# A nanobody against a polymerase beta nucleotidyltransferase domain

A phenylalanine on a target helix was the landmark of this site, touched by both the CDR2 and CDR3 loops of a 124-residue nanobody. The target was a polymerase beta nucleotidyltransferase domain-containing protein from the Bacteroidota/Chlorobiota group.

Target sequence: MKIDEKNINRIKKLCKQYKVKTFSAFGSVTREDFKSDSDIDFVVDFEENDPFIYTDLYFQLKEKLEKLLKRQIDLIEERGIKNTYFRKELDNTKILIYGQQN

Starting nanobody: EVQLLESGGGEVQPGGSLRLSCAASGFTFSSVAMSWYRQAPGKQREWVSTILYNGRTYYAESVKGRFTISRDNAKNTLYLQMSSLRAEDTAVYYCATDNSEDLYVVSSHFLKYWGQGTLVTVKP

The two are predicted to dock like this:
Amino acid sequence: MKIDEKNINRIKKLCKQYKVKTFSAFGSVTREDFKSDSDIDFVVDFEENDPFIYTDLYFQLKEKLEKLLKRQIDLIEERGIKNTYFRKELDNTKILIYGQQN
Amino acid sequence: EVQLLESGGGEVQPGGSLRLSCAASGFTFSSVAMSWYRQAPGKQREWVSTILYNGRTYYAESVKGRFTISRDNAKNTLYLQMSSLRAEDTAVYYCATDNSEDLYVVSSHFLKYWGQGTLVTVKP
């Protein structure tokens, strides 16, 4: 993991504040090919089921994460993943940061 | 058939303004979220702004207070008003949508339909 422990703890606080169900990193930030100008890839799910409240939480969290990490991030909605090949690749490479894996 | 056509790009001085348009066809424009993305040469594609079907708007931190997204459902047209332009705003700008009613999905990974892009150049 190429995110330091201080920032991981700050991410966990944001996840609690925005009622995140699960939050994981994946892609290059979890590997040796991560560069200082690479985007950071996350996958997120929230407890919320109201689409407008969910979308507001999504963008607020994205904004806070970009300020914290001082770069663009790619924040992928767990609920939108329909492709089984992408799901398998994600599950093989992701690192859980917050919440419970099922 | 879904089609998205961007226009309004061009060359502008720092501090200048441009308005981008995205003409949409082939779907019920008023029922979907619409987004703007941009890609500078050699860089990854970057989210700029999203407007929901109910008019709620969201912006990347780098453009807040300078860019305004809007939509005209009668004309099936999405707009991006850009002001106080800076050199780092130089990019090809794209409009994008999934045309689905799935309001949970806003990341670029799931957007199915993209326009051809319009180039915005802010002179150094």
């Amino acid at each position: 993991m190429k995110i330091d422990e201080k920032n991981i703890n700050r991410i966990k606080k944001l996840c609690k504040q925005y009622k995140v169900k699960t939050f994981s990193a994946f892609g290059s930030v979890t590997r040796e090919d991560f560069k200082s100008d690479s985007d950071i890839d996350f996958v997120v799910d929230f407890e919320e089921n109201d689409p407008f409240i969910y979308t507001d939480l999504y963008f607020q969290l994205k904004e806070k994460l970009e300020k914290l990490l001082k770069r663009q991030i790619d924040l992928i909605e767990e609920r939108g993943i329909k492709n089984t090949y992408f799901r398998k690749e994600l599950d093989n490479t992701k690192i859980l940061i917050y919440g419970q894996q099922n | 058939e879904v089609q998205l056509l961007e226009s309004g790009g061009g060359e502008v001085q720092p501090g200048g303004s441009l308005r981008l348009s995205c003409a949409a066809s082939g779907f019920t424009f008023s029922s979907v979220a619409m987004s703007w993305y941009r890609q500078a040469p050699g860089k990854q594609r970057e989210w700029v702004s999203t407007i929901l079907y109910n008019g709620r708007t969201y912006y990347a931190e780098s453009v807040k207070g300078r860019f305004t997204i809007s939509r005209d459902n009668a004309k099936n047209t999405l707009y991006l008003q850009m002001s106080s332009l800076r050199a780092e705003d130089t990019a090809v700008y794209y409009c994008a949508t999934d045309n689905s009613e799935d309001l949970y999905v806003v990341s670029s990974h799931f957007l199915k339909y993209w326009g051809q892009g319009t180039l915005v150049t802010v002179k150094p």

All structures and outcomes here were computed, and none was checked by experiment. Numbering runs sequentially along each chain, not by an antibody scheme. Each mutant was made from, and compared with, the best nanobody so far, called the current lead.

## Threonine in place of Leu52, arginine in place of Ser108

Leu52 in CDR2 rested against target Thr55, while Ser108 in CDR3 grazed target Asp74. The pair of substitutions was a predicted improvement and became the current lead.

Thr52 only brushed target Thr55 and Asp56, but Arg108 formed a salt bridge with target Asp74, which also gained a hydrogen bond from binder His109. Charge pairing may have helped, although this mutant could not separate the two substitutions.

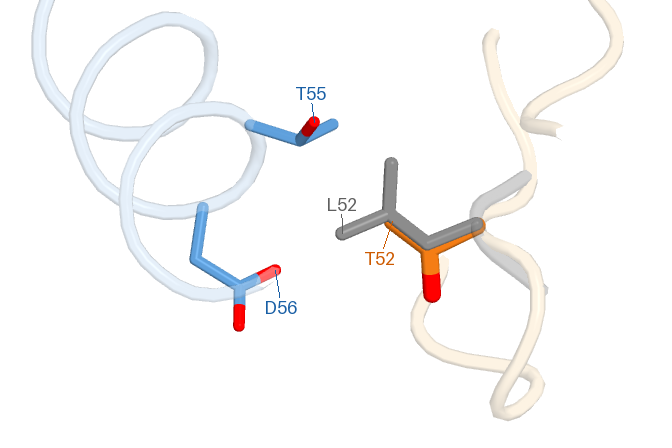
Threonine (orange) in place of Leu52 (gray, overlaid), with target Thr55 and Asp56 (blue). Throughout, dashed lines are the polar contacts of just the one model drawn; the text follows the consensus of the predictions, so the two can differ.

## Tyrosine in place of Val105, asparagine in place of Ser107

Both CDR3 residues touched target Glu77, and Ser107 hydrogen-bonded to it through backbone and side chain. The predicted effect was much weaker binding, so the current lead stayed. No reliable pose emerged, and either larger side chain might have crowded the target strand.

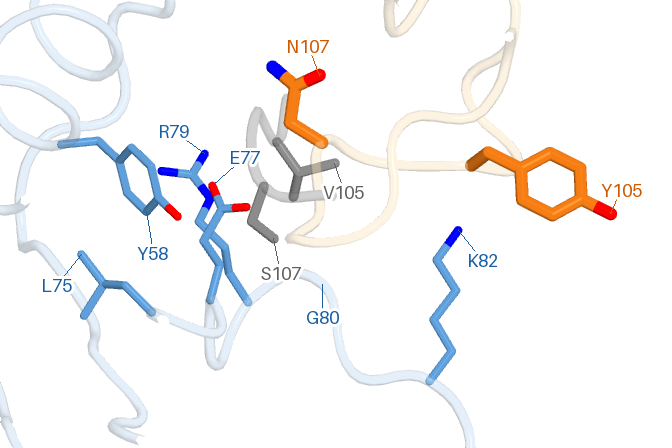
Tyrosine and asparagine in place of Val105 and Ser107, overlaid near target Tyr58, Leu75, Glu77 and Arg79.

## Lysine in place of Tyr53

Tyr53 in CDR2 lay against the landmark, target Phe52. With lysine, the complex was expected to form far less readily. The mutant could not be placed confidently, but a flexible, charged side chain was plausibly a poor replacement for a ring beside phenylalanine.

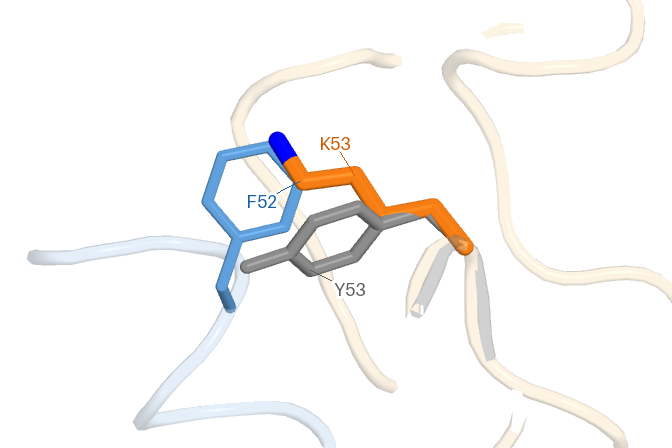
Lysine in place of Tyr53, overlaid beside target Phe52.

## Lysine in place of Arg56

Arg56 in CDR2 made a salt bridge with target Asp56. Lysine was a probable wash in the prediction and was not kept. The bridge survived, and binder Tyr104 gained a backbone hydrogen bond to target Arg79. Either positive side chain apparently served.

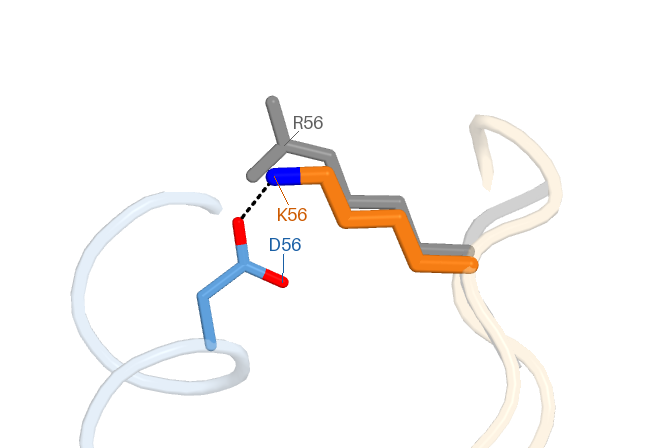
Lysine in place of Arg56, with target Asp56.

## Lysine in place of Val105

Val105 leaned on target Glu77. The computed effect of lysine was that binding became much weaker, with no dependable pose to inspect. A nearby glutamate does not guarantee a salt bridge, and this position may have needed a compact, nonpolar residue.

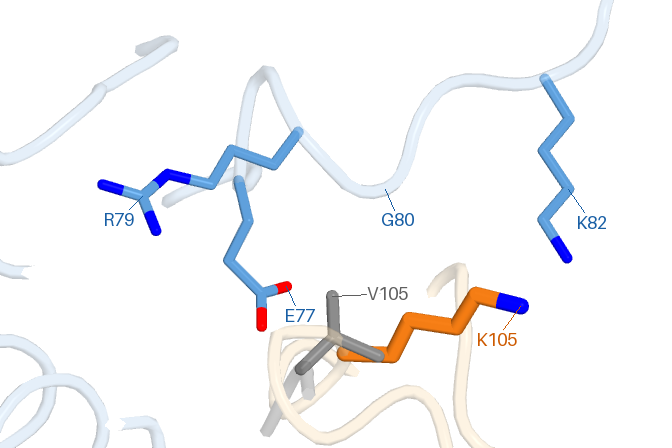
Lysine in place of Val105, with target Glu77, Arg79, Gly80 and Lys82.

## Phenylalanine in place of Tyr53

This substitution removed the hydroxyl from the ring touching target Phe52. The complex was predicted to form about as readily, and tyrosine stayed. Phenylalanine preserved the contact, which, set beside the lysine result, suggested that the ring mattered more than its hydroxyl.

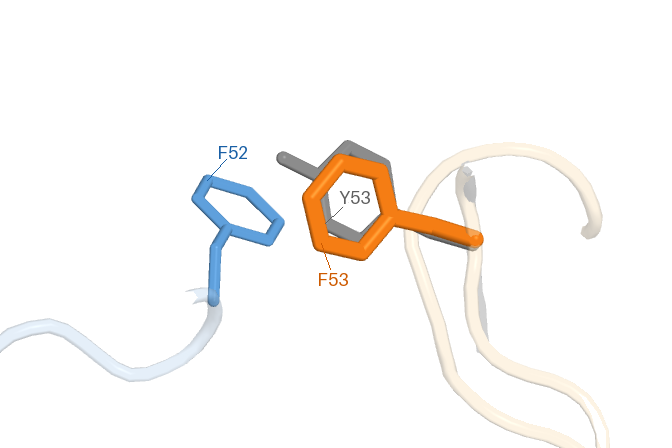
Phenylalanine in place of Tyr53, with target Phe52.

## Asparagine in place of Phe110

Phe110 in CDR3 covered target Ile76, Glu77, Gly80 and Ile81. Asparagine was a predicted impairment. It reached only Gly80 of that patch, probably because a small polar amide could not cover the isoleucines as a broad hydrophobic ring had.

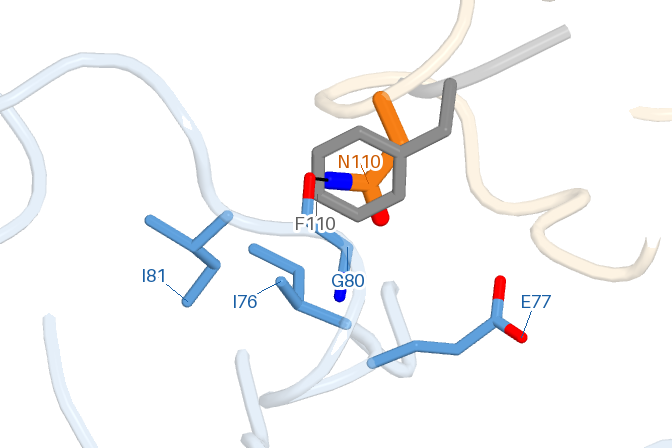
Asparagine in place of Phe110, with target Ile76, Glu77, Gly80 and Ile81.

## Tyrosine in place of Ser107

Ser107, hydrogen-bonded to target Glu77, now changed alone. Modelled binding became far weaker, and no trustworthy pose was found. A residue whose backbone bonds to the target often has little spare room, so the ring probably did not fit.

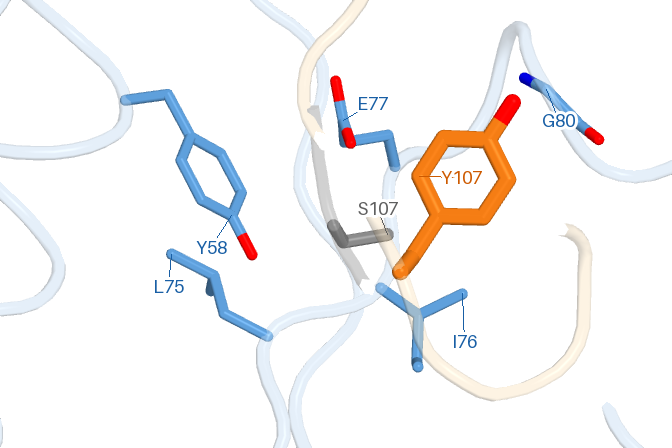
Tyrosine in place of Ser107, with target Tyr58, Leu75, Ile76, Glu77 and Gly80.

## Glycine in place of Ser107, valine in place of Phe110

Ser107 held target Glu77, and Phe110 spanned the patch around target Ile76 and Ile81. With both side chains reduced, the complex was expected to form less readily. Its pose was uncertain. A lost hydroxyl, a looser backbone or reduced hydrophobic cover could each have contributed.

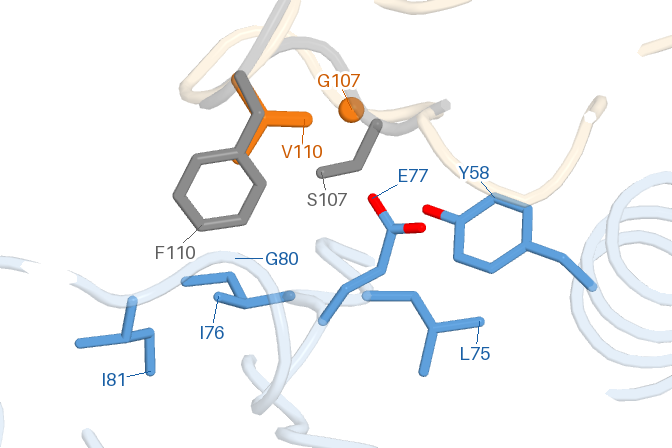
Glycine and valine in place of Ser107 and Phe110, overlaid near target Ile76, Glu77, Gly80 and Ile81.

## Leucine in place of Val106

Val106 in CDR3 sat against target Thr55, Tyr58 and Phe59, its backbone hydrogen-bonded to target Glu77. Leucine was a computed improvement and joined the current lead.

It kept the same partners, perhaps filling the space beside the rings more fully. Binder Glu61 gained a salt bridge with target Lys67, and binder Ser107 moved its side-chain hydrogen bond from target Glu77 to Asp74. Binder His109 lost its bond to that aspartate but met target Phe86.

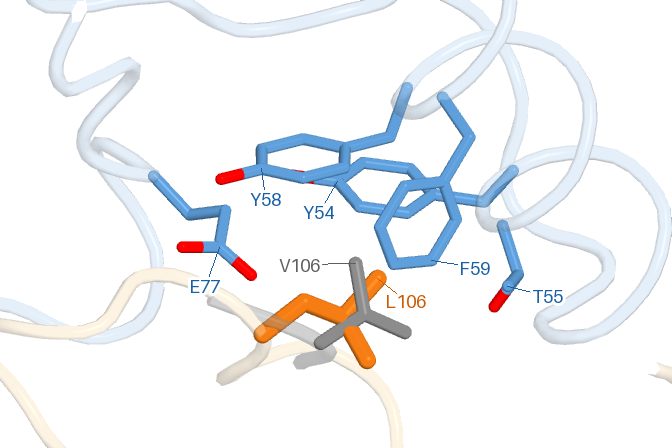
Leucine in place of Val106, with target Tyr54, Thr55, Tyr58, Phe59 and Glu77.

## Leucine in place of Ser107

Ser107 now touched target Ile76 and hydrogen-bonded to target Asp74 and Glu77. Leucine was predicted to weaken binding greatly, and the nanobody found no convincing placement. As with tyrosine, excess bulk was a likely cause, and leucine also offered no side-chain hydrogen bond.

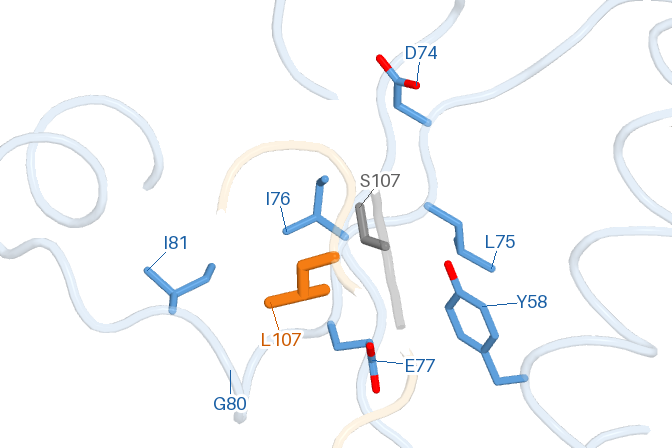
Leucine in place of Ser107, with target Asp74, Leu75, Ile76 and Glu77.

## Glutamate in place of Asn54

Asn54 in CDR2 bordered target Phe52. With glutamate, the modelled complex formed about as readily, so asparagine remained. The contact persisted without a new salt bridge, suggesting that the position tolerated a charge but made no use of it.

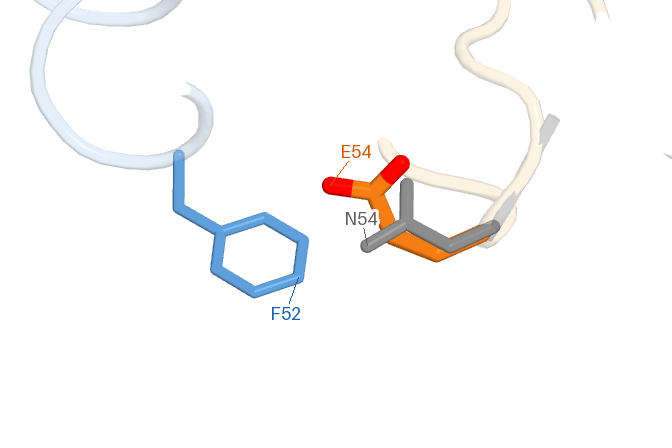
Glutamate in place of Asn54, with target Phe52.

## Proline in place of Asp98

Asp98, near the start of CDR3, had no lasting contact with the target. Proline was a predicted improvement and was carried forward.

It made no lasting contact either, though others shifted. Binder Leu103 met target Phe52, binder Tyr59 gained a backbone hydrogen bond to target Glu63, and binder Glu61 no longer lay close to that like charge. Proline restricts the backbone and may have steadied the loop, but the contacts did not establish this.

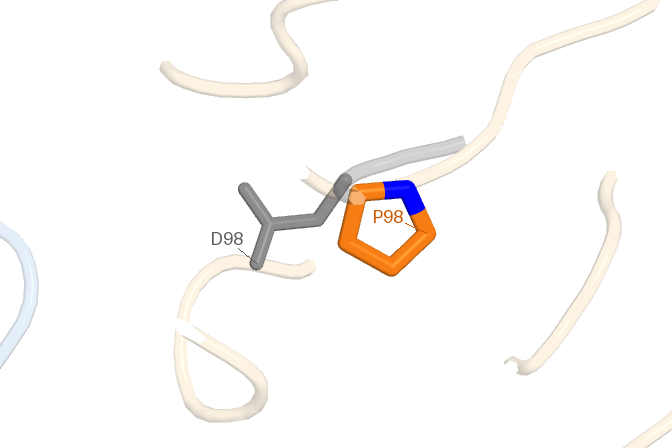
Proline in place of Asp98, with the old binder overlaid on the new pose.

## Leucine in place of Thr52

Thr52 only skimmed target Thr55 and Asp56, and this substitution restored the starting residue. Predicted binding became stronger, making this mutant the current lead.

Leucine pressed against target Phe52 and Thr55, and binder Asn54 regained contact with that phenylalanine, although some hydrogen bonds were lost elsewhere. The larger nonpolar side chain probably fitted the helix better. This pointed to Arg108 as the source of the first mutant's gain, though the background had since changed.

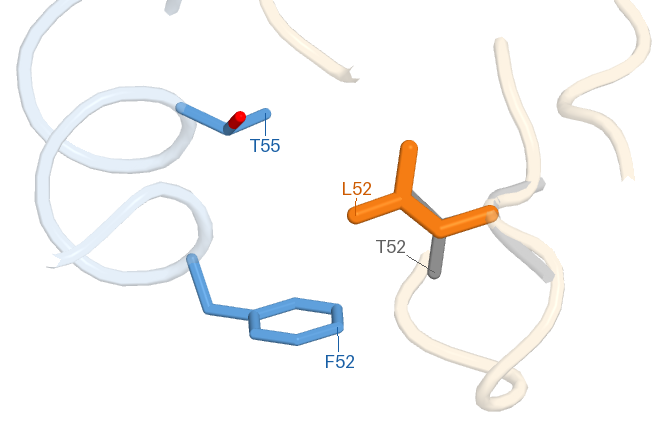
Leucine in place of Thr52 (overlaid), with target Phe52 and Thr55.

## Phenylalanine in place of Leu103

Leu103 in CDR3 lay over target Pro51 and Phe52. With phenylalanine, the complex was expected to form about as readily, and leucine was retained. The ring kept both partners while contacts elsewhere came and went, so either large hydrophobic residue seemed adequate.

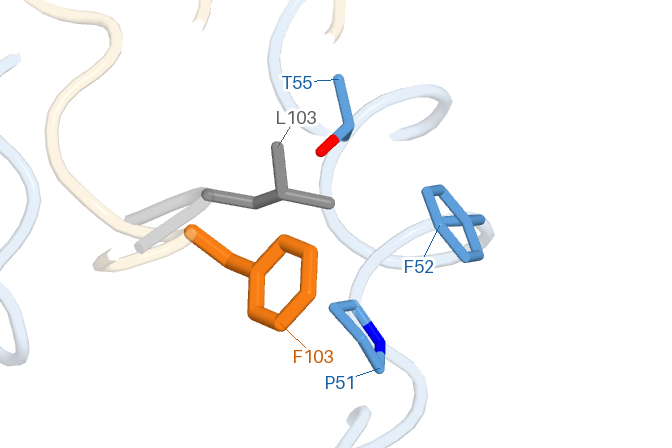
Phenylalanine in place of Leu103, with target Pro51, Phe52 and Thr55.

## Glycine in place of Leu103

This substitution removed the side chain covering target Pro51 and Phe52. It was a large predicted impairment. Glycine made no stable contact, and binder Leu52 and Asn54 also lost touch with target Phe52, suggesting that Leu103 had supported the whole cluster.

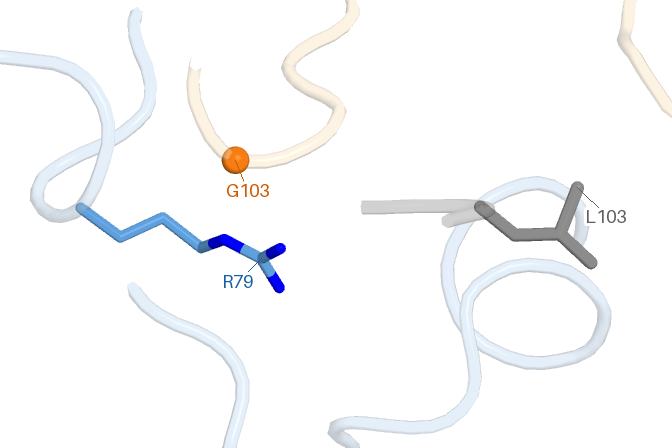
Glycine in place of Leu103 (overlaid), with target Arg79.

## The resulting design and what the target wants

The best design carried proline in place of Asp98, leucine in place of Val106 and arginine in place of Ser108. It was predicted to be far better than the start, with a confidently modelled interface.

Final nanobody: EVQLLESGGGEVQPGGSLRLSCAASGFTFSSVAMSWYRQAPGKQREWVSTILYNGRTYYAESVKGRFTISRDNAKNTLYLQMSSLRAEDTAVYYCATPNSEDLYVLSRHFLKYWGQGTLVTVKP

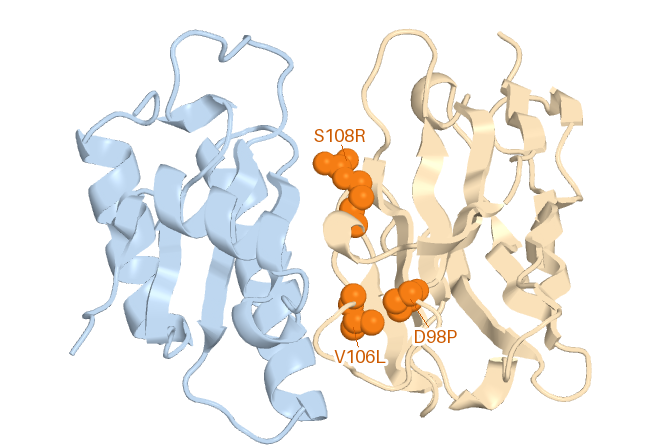
The final complex, with the target pale blue, the binder pale orange and side chains differing from the start as orange spheres.

Around target Phe52, the predictions favored hydrophobic cover from the binder: leucine at 52, an aromatic ring at 53, and leucine or phenylalanine at 103. Beside target Phe59 they preferred leucine to valine at binder position 106. Binder Trp47, Thr50 and Tyr58 also touched that ring but were never varied.

Along the target strand bearing Glu77, the predictions favored a close-fitting CDR3, with compact Val105, small hydrogen-bonding Ser107, and Phe110 over target Ile76 and Ile81. Proline was preferred at the loop's base. Arginine or lysine at binder position 56 suited target Asp56. Binder Arg108 also found acidic partners, although its final salt bridge was with target Asp39 rather than Asp74.

The substitutions to avoid, by these predictions, were those that put bulk at binder position 107, lysine at 53 or 105, or a small residue in place of the hydrophobic side chains at 103 and 110.